The target is a ribosomal subunit interface protein from Candidatus Komeilibacteria, or possibly one domain of it. The site combines its N-terminal strand, a short loop and the charged face of the following helix. The binder is a 125-residue nanobody.

Target sequence: MEYQVYSKNVFVTDSLSEYLRMKMAHIDKLSVNPIACRVDVSRDAHHRKGEVFRIEINMTVPNRLLRIVEVQSDMRAAIDIATDKLLEQLKKYKSKAIDLRRGFSRLFKRQRRNSR

Starting nanobody: QVQLVESGGGVVQPGRSLRLSCAASGSISNIRTMGWYRQAPGKQRELVASINLKDGKTNYADSVKGRFTISRDNSKNTMYLQMNSLKPEDTAVYYCYAFDRRNLSPRKLKIVDYWGQGTQVTVSS

Structure prediction before any mutation:
Amino acid sequence: MEYQVYSKNVFVTDSLSEYLRMKMAHIDKLSVNPIACRVDVSRDAHHRKGEVFRIEINMTVPNRLLRIVEVQSDMRAAIDIATDKLLEQLKKYKSKAIDLRRGFSRLFKRQRRNSR
Amino acid sequence: QVQLVESGGGVVQPGRSLRLSCAASGSISNIRTMGWYRQAPGKQRELVASINLKDGKTNYADSVKGRFTISRDNSKNTMYLQMNSLKPEDTAVYYCYAFDRRNLSPRKLKIVDYWGQGTQVTVSS
Repeated sequence: MEYQVYSKNVFVTDSLSEYLRMKMAHIDKLSVNPIACRVDVSRDAHHRKGEVFRIEINMTVPNRLLRIVEVQSDMRAAIDIATDKLLEQLKKYKSKAIDLRRGFSRLFKRQRRNSR
Repeated sequence: QVQLVESGGGVVQPGRSLRLSCAASGSISNIRTMGWYRQAPGKQRELVASINLKDGKTNYADSVKGRFTISRDNSKNTMYLQMNSLKPEDTAVYYCYAFDRRNLSPRKLKIVDYWGQGTQVTVSS
């Protein structure tokens, strides 16, 4: 998988990018083959404490854009929750695509039956 | 592009050893880290071992520390995983990976993961 990471008011260390990559690796197993993936990480410049770390993931897949936004008090926690939500959205995306194929197959079988 | 080819997997008895190899080819000059992940049936892919290609620093999962050793032959662009004292719990598909991290600008970086096809390791009596 390939993606770009944009940062604002937070330094993306090798350790943090490796952590993000580790969490994103679960998505590769879904065989979704995304067209593009952009990750934005930032820290709120106006507050010292609280939920100041933000991650936004925008993943383009065939006929859909999947967008996750998560804000937490810790950057690694934000990555964890955002990547888990992205994984669940991708599972739903795959399930919906399967249901469309099943619906088309059912319609095709009805047409064959009616032509008897 | 980077191609990774694993070899050395197989079926072995508990307590025995295996050595996995991963040959890297293509545009490998920007790779910072290589390593091994594994995935057992019904489980998530987990890190086993990694090595930083610039400074040689290694990391291991707690479950394999003292039993597995990751190494690299710089002259052959080949990474190895020596797996000693194998346990049934080590049964999994083992994937070689390479991690490319490139700064495109002060606030933008590109992350590219490369994966091998995997090699099966089965530890059974």

Each chain is numbered sequentially, without an antibody numbering scheme. All structures and binding effects here are computed rather than measured, and may be mistaken. Each variant mutates the reference, the best design so far. At first this is the starting nanobody, which cannot be placed on the target with confidence.

## Variant 1: positions 52 and 112

With p.Asn52Ser+p.Val112Thr installed, the nanobody is predicted to be a far superior binder. A defined complex appears, in which Thr112 of CDR3 rests against the target's Glu2 and hydrogen-bonds to it, as a valine side chain cannot. Ser52 in CDR2 makes no lasting target contact. The hydroxyl at 112 is a tempting explanation, but the mutations arrive together and neither can claim the credit. Both enter the reference.

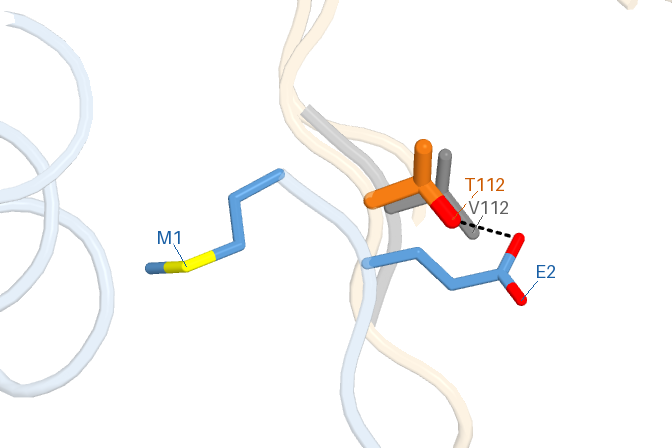
The p.Val112Thr mutation beside target Met1 and Glu2, with the old side chain gray, the new one orange and target residues blue. Throughout, dashed lines are the polar contacts of just the one model drawn; the text counts only contacts that most of the models share.

## Variant 2: position 112

With p.Thr112Tyr in place, predicted binding falls sharply. Threonine's hydrogen bond and packing with target Glu2 give way to a complex with no reliable pose. Tyrosine also has a hydroxyl, but carries it on a long, rigid ring that probably cannot fit here. Thr112 stays.

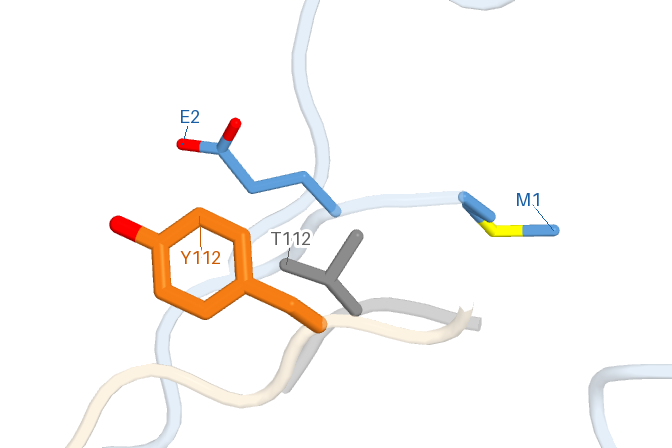
The p.Thr112Tyr mutation near target Met1 and Glu2.

## Variant 3: position 109

Against the reference, p.Leu109Trp is computed to bind much more weakly. Leu109 in CDR3 pairs its backbone with target Val5 and packs against Val5 and Val12. Tryptophan keeps all this and reaches target Ser7 too, so the contacts do not explain the loss. The indole may be awkwardly large, and leucine is retained.

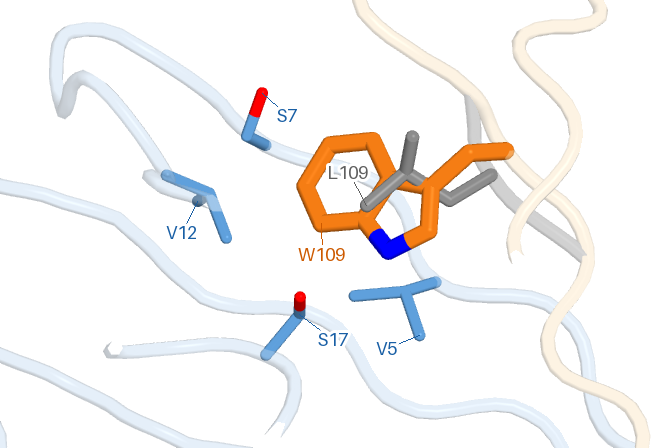
The p.Leu109Trp mutation among target Val5, Ser7, Val12 and Ser17.

## Variant 4: position 112

The p.Thr112Phe mutation is a large predicted loss for binding. As with tyrosine, the nanobody no longer settles into a convincing pose, where threonine had hydrogen-bonded to target Glu2. Rings with and without a hydroxyl fare alike, which points to bulk as the likely problem. The reference stands.

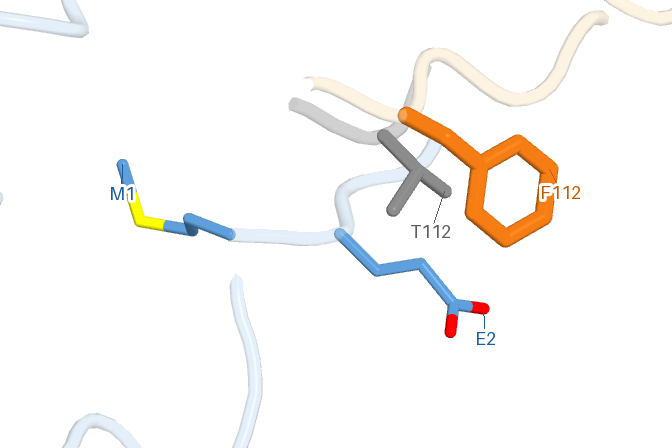
The p.Thr112Phe mutation near target Met1 and Glu2.

## Variant 5: position 33

Following p.Thr33Val, the modelled complex is less stable. Thr33 in CDR1 touches Glu18 on the target helix and hydrogen-bonds to it, whereas valine holds no steady contact. The two side chains have nearly the same shape, so the hydroxyl appears to be what matters. Valine is not kept.

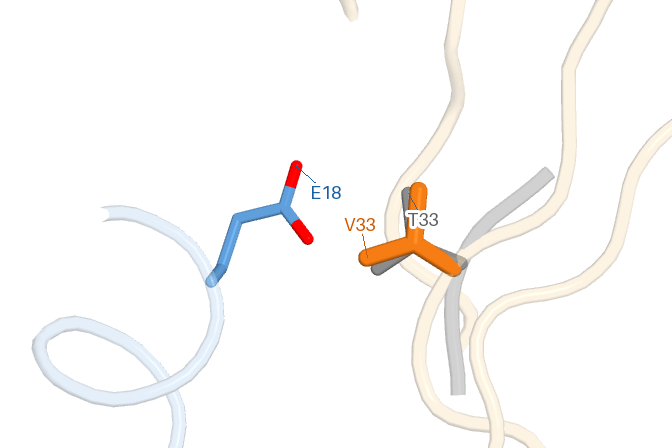
The p.Thr33Val mutation opposite target Glu18.

## Variant 6: position 33

With p.Thr33Met installed, the nanobody is expected to be an inferior binder. Methionine still packs against target Glu18 but cannot replace threonine's hydrogen bond. Nonpolar contact seems a poor substitute for a donor next to this carboxylate, and the reference is unchanged.

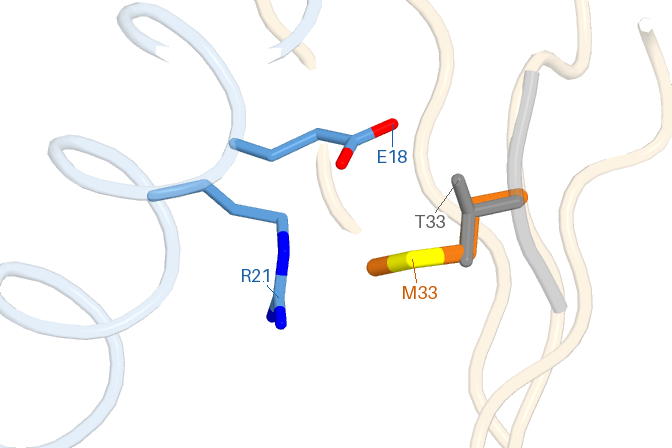
The p.Thr33Met mutation with target Glu18 and Arg21.

## Variant 7: positions 97 and 109

With p.Tyr97Gln+p.Leu109Trp in place, predicted binding falls. Tyr97, at the base of CDR3, lies against target Arg21, which glutamine only grazes. Trp109 again adds target Ser7 to leucine's contacts. The drop is smaller than with tryptophan alone, which the contacts do not explain, so it cannot be read as a cost of losing Tyr97. Neither mutation is carried forward.

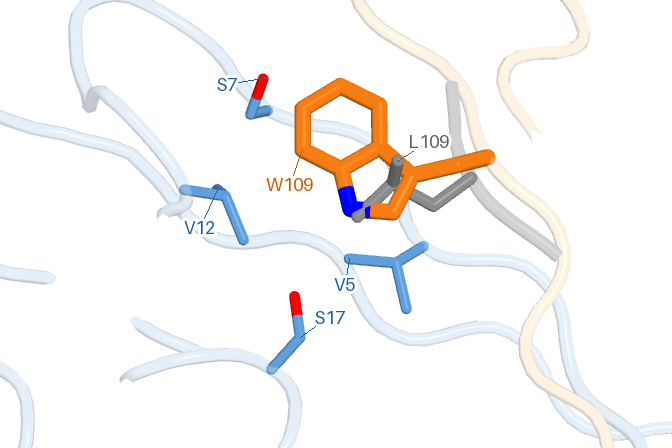
The p.Leu109Trp mutation of this pair, with target Val5, Ser7, Val12 and Ser17.

## Variant 8: position 108

Compared with the reference, p.Lys108Ser is predicted to be about equivalent. Lys108 in CDR3 lies across target Gln4 and Tyr6 and hydrogen-bonds to Tyr6. Serine keeps only the packing on Tyr6, while the nanobody's Leu104 picks up Gln4. Lysine's charge and hydrogen bond thus look dispensable, but with nothing gained, it stays for now.

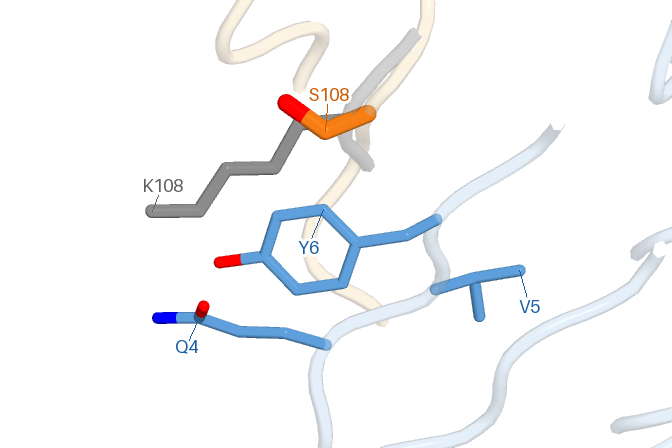
The p.Lys108Ser mutation over target Gln4, Val5 and Tyr6.

## Variant 9: positions 108 and 111

The pair p.Lys108Tyr+p.Ile111Val is a predicted loss for binding. Tyr108 still covers target Gln4 and Tyr6, with its hydrogen bond going to Gln4 instead of Tyr6. Further along CDR3, Ile111 packs against target Tyr3, Val5 and Ser17, between strand and helix. Valine keeps the backbone bond and packing with Tyr3 but falls short of the others. An underfilled groove is plausible, though either mutation could be responsible. Both are dropped.

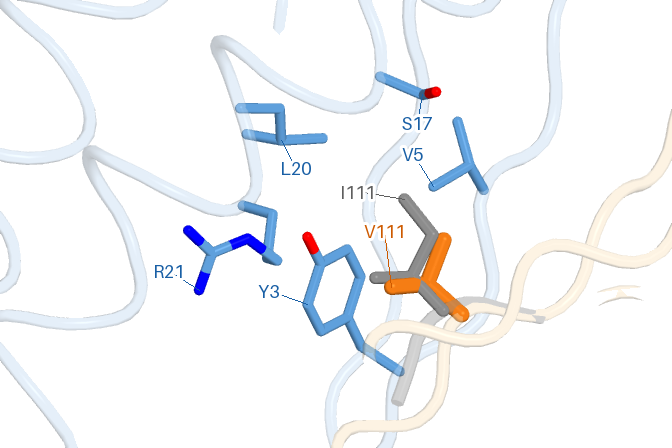
The p.Ile111Val mutation facing target Tyr3, Val5, Ser17, Leu20 and Arg21.

## Variant 10: position 111

Following p.Ile111Leu, the complex is computed to be more stable. Leucine keeps isoleucine's backbone bond to target Tyr3 and its packing against Tyr3, Val5 and Ser17, while the nanobody's Leu109 loses its packing on Val5. Those contacts alone do not account for the gain. Perhaps the same volume, branched one carbon further out, fits the groove more comfortably. Leu111 joins the reference.

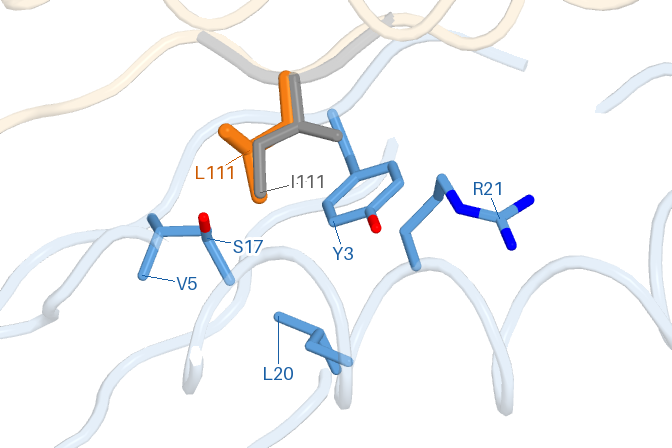
The p.Ile111Leu mutation facing target Tyr3, Val5, Ser17, Leu20 and Arg21.

## Variant 11: position 108

With p.Lys108Leu installed, the nanobody is predicted to be a superior binder. Leucine gives up lysine's contact with target Gln4 and hydrogen bond to Tyr6, but still packs on the Tyr6 ring. Next door, the nanobody's Arg107 gains packing on Tyr6 and a backbone hydrogen bond to target Ser7. A nonpolar side chain larger than serine may suit the ring and help seat this end of the loop. Leu108 is carried forward.

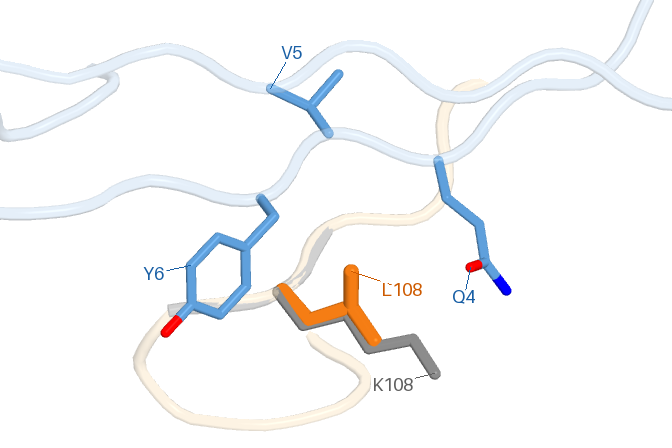
The p.Lys108Leu mutation over target Gln4, Val5 and Tyr6.

## Variant 12: position 55

With p.Asp55Ser in place, predicted binding stays roughly level. Neither side chain at this CDR2 position engages the target steadily. The nanobody's neighboring Lys54 loses its salt bridge to target Asp14 at no clear cost, suggesting that this bridge is secondary. Asp55 remains.

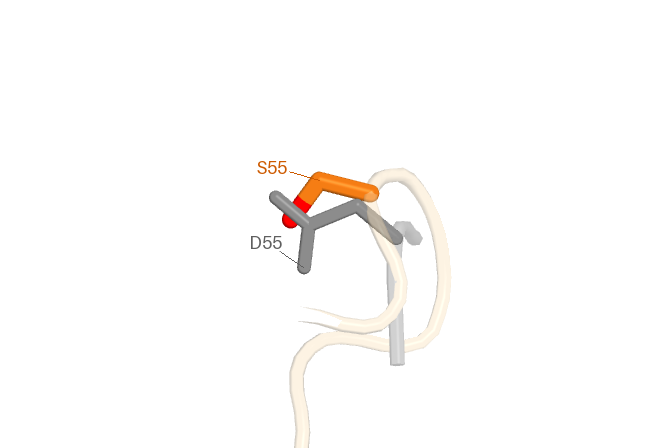
The p.Asp55Ser mutation, with no target residue near enough to be drawn.

## Variant 13: positions 32 and 99

Against the reference, p.Arg32Ile+p.Phe99Tyr is expected to bind far more weakly. In the reference, Arg32 of CDR1 forms a salt bridge with target Asp14, and Phe99 of CDR3 lies on the helix at Ser17, Glu18 and Arg21. The variant has no trustworthy pose. Removing the charge or adding a hydroxyl to a closely packed ring could each be at fault, and neither change is kept.

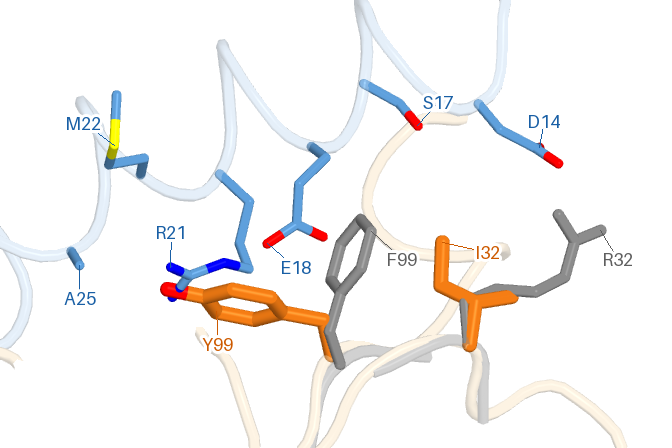
The p.Arg32Ile+p.Phe99Tyr variant laid onto the earlier design's pose, near target Asp14, Ser17, Glu18 and Arg21.

## Variant 14: position 32

The p.Arg32Leu mutation is a large computed loss for binding. Leucine cannot form arginine's salt bridge to target Asp14, and the pose again becomes uncertain. Replacing Arg32 is therefore enough on its own, which leaves the effect of Tyr99 unknown. Arginine stays.

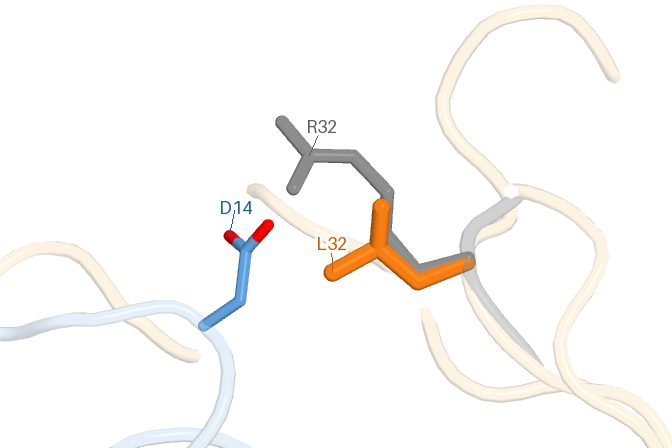
The p.Arg32Leu variant laid onto the earlier design's pose, beside target Asp14.

## Variant 15: position 112

Following p.Thr112Tyr, now made in a reference carrying Leu108 and Leu111, the modelled complex is much less stable. Here Thr112 packs on target Glu2 without the earlier hydrogen bond, yet tyrosine still leaves no dependable pose. This strengthens the inference that size is the obstacle, and threonine is retained.

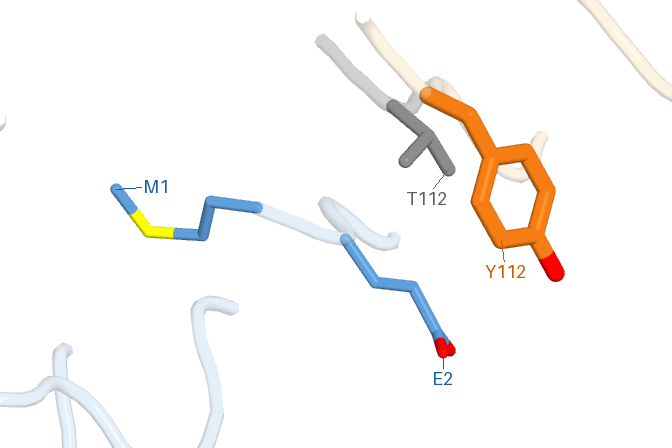
The p.Thr112Tyr mutation near target Met1 and Glu2.

## Variant 16: position 113

With p.Asp113Tyr installed, the nanobody is predicted to be a far inferior binder. Asp113 in CDR3 pairs its backbone with target Met1 and forms a salt bridge with Arg21, despite the like charge of target Asp28 nearby. Tyrosine keeps the backbone bond and packs against target Tyr3, Arg21 and Asp28, but the bridge is gone.

Elsewhere, the nanobody's Tyr37 and Tyr97 both lose Arg21 and its Thr33 stops packing on target Glu18, although Leu109 regains target Val5. The aspartate probably holds Arg21 in position for its other partners. It remains in the reference.

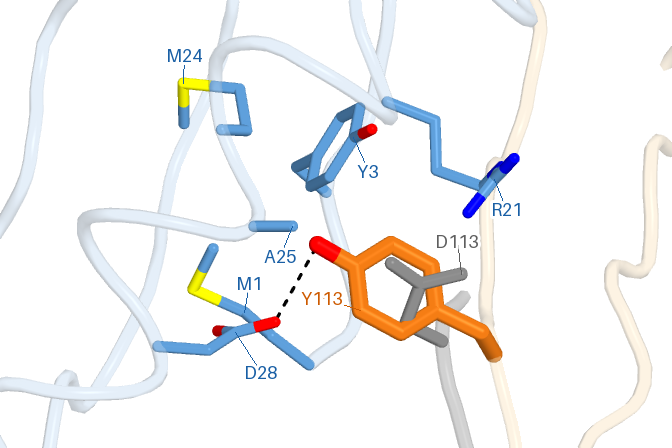
The p.Asp113Tyr mutation among target Met1, Tyr3, Arg21 and Asp28.

## Variant 17: position 32

With p.Arg32Asp in place, predicted binding falls steeply. The salt bridge to target Asp14 is lost, and no clear pose remains. Aspartate would bring a negative charge toward target Asp14 and Glu18, but neutral leucine also fares badly, so losing arginine may be explanation enough. The reference stands.

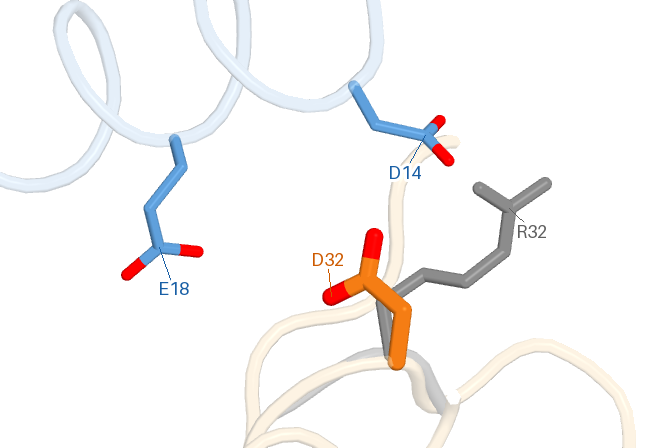
The p.Arg32Asp variant laid onto the earlier design's pose, near target Asp14 and Glu18.

## Variant 18: position 33

Relative to the reference, p.Thr33Ser is predicted to bind more strongly. Serine preserves the hydrogen bond to target Glu18 and sheds threonine's packing against it. This fits the valine and methionine results: the hydroxyl seems to do the work, and without the methyl it may orient more freely. Ser33 is adopted.

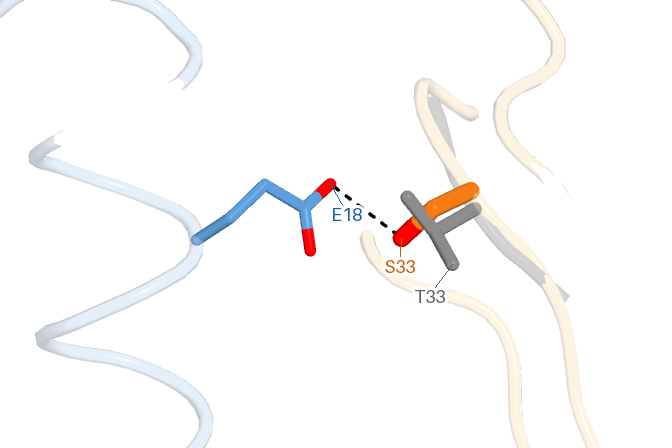
The p.Thr33Ser mutation opposite target Glu18.

## What the predictions favor

The best design overall carries p.Thr33Ser+p.Asn52Ser+p.Lys108Leu+p.Ile111Leu+p.Val112Thr. It has a confidently modelled interface and is predicted to bind far better than the starting nanobody.

Final nanobody: QVQLVESGGGVVQPGRSLRLSCAASGSISNIRSMGWYRQAPGKQRELVASISLKDGKTNYADSVKGRFTISRDNSKNTMYLQMNSLKPEDTAVYYCYAFDRRNLSPRLLKLTDYWGQGTQVTVSS

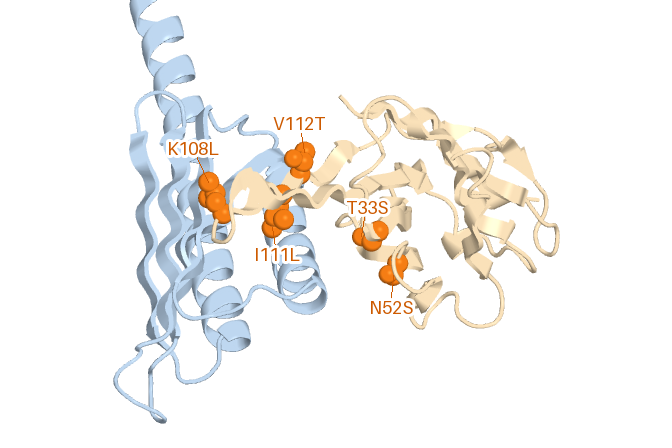
The whole final complex, with the target pale blue, the nanobody pale orange and the side chains that differ from the start as orange spheres.

Along the target's strand, the predictions favor a CDR3 that pairs backbone to backbone, with nanobody residues 107, 109, 111 and 113 bonding to target Ser7, Val5, Tyr3 and Met1. Medium aliphatic side chains suit this stretch: leucine at 108 against target Gln4 and Tyr6, at 109 against Val12, and at 111 between strand and helix. Position 112 does best with compact threonine beside target Glu2.

On the helix, the predictions favor matched charges and hydrogen bonds: Arg32 for target Asp14, a small hydroxyl at 33 for target Glu18, and Asp113 for target Arg21. The nanobody's Tyr37, Tyr97 and Phe99 also gather around Arg21. Its Arg101 engages the target's loop backbone, Asp14 and Ser17, and its Lys110, Trp115 and Arg45 meet target Glu2, Asp28 and Lys29 respectively, though no variant tests these residues individually.

The changes to avoid, by these predictions, are bulky aromatic rings at nanobody positions 109, 112 and 113, nonpolar side chains at 33, and loss of the positive charge at 32. Extra contact does not by itself improve predicted binding, especially when it displaces a salt bridge.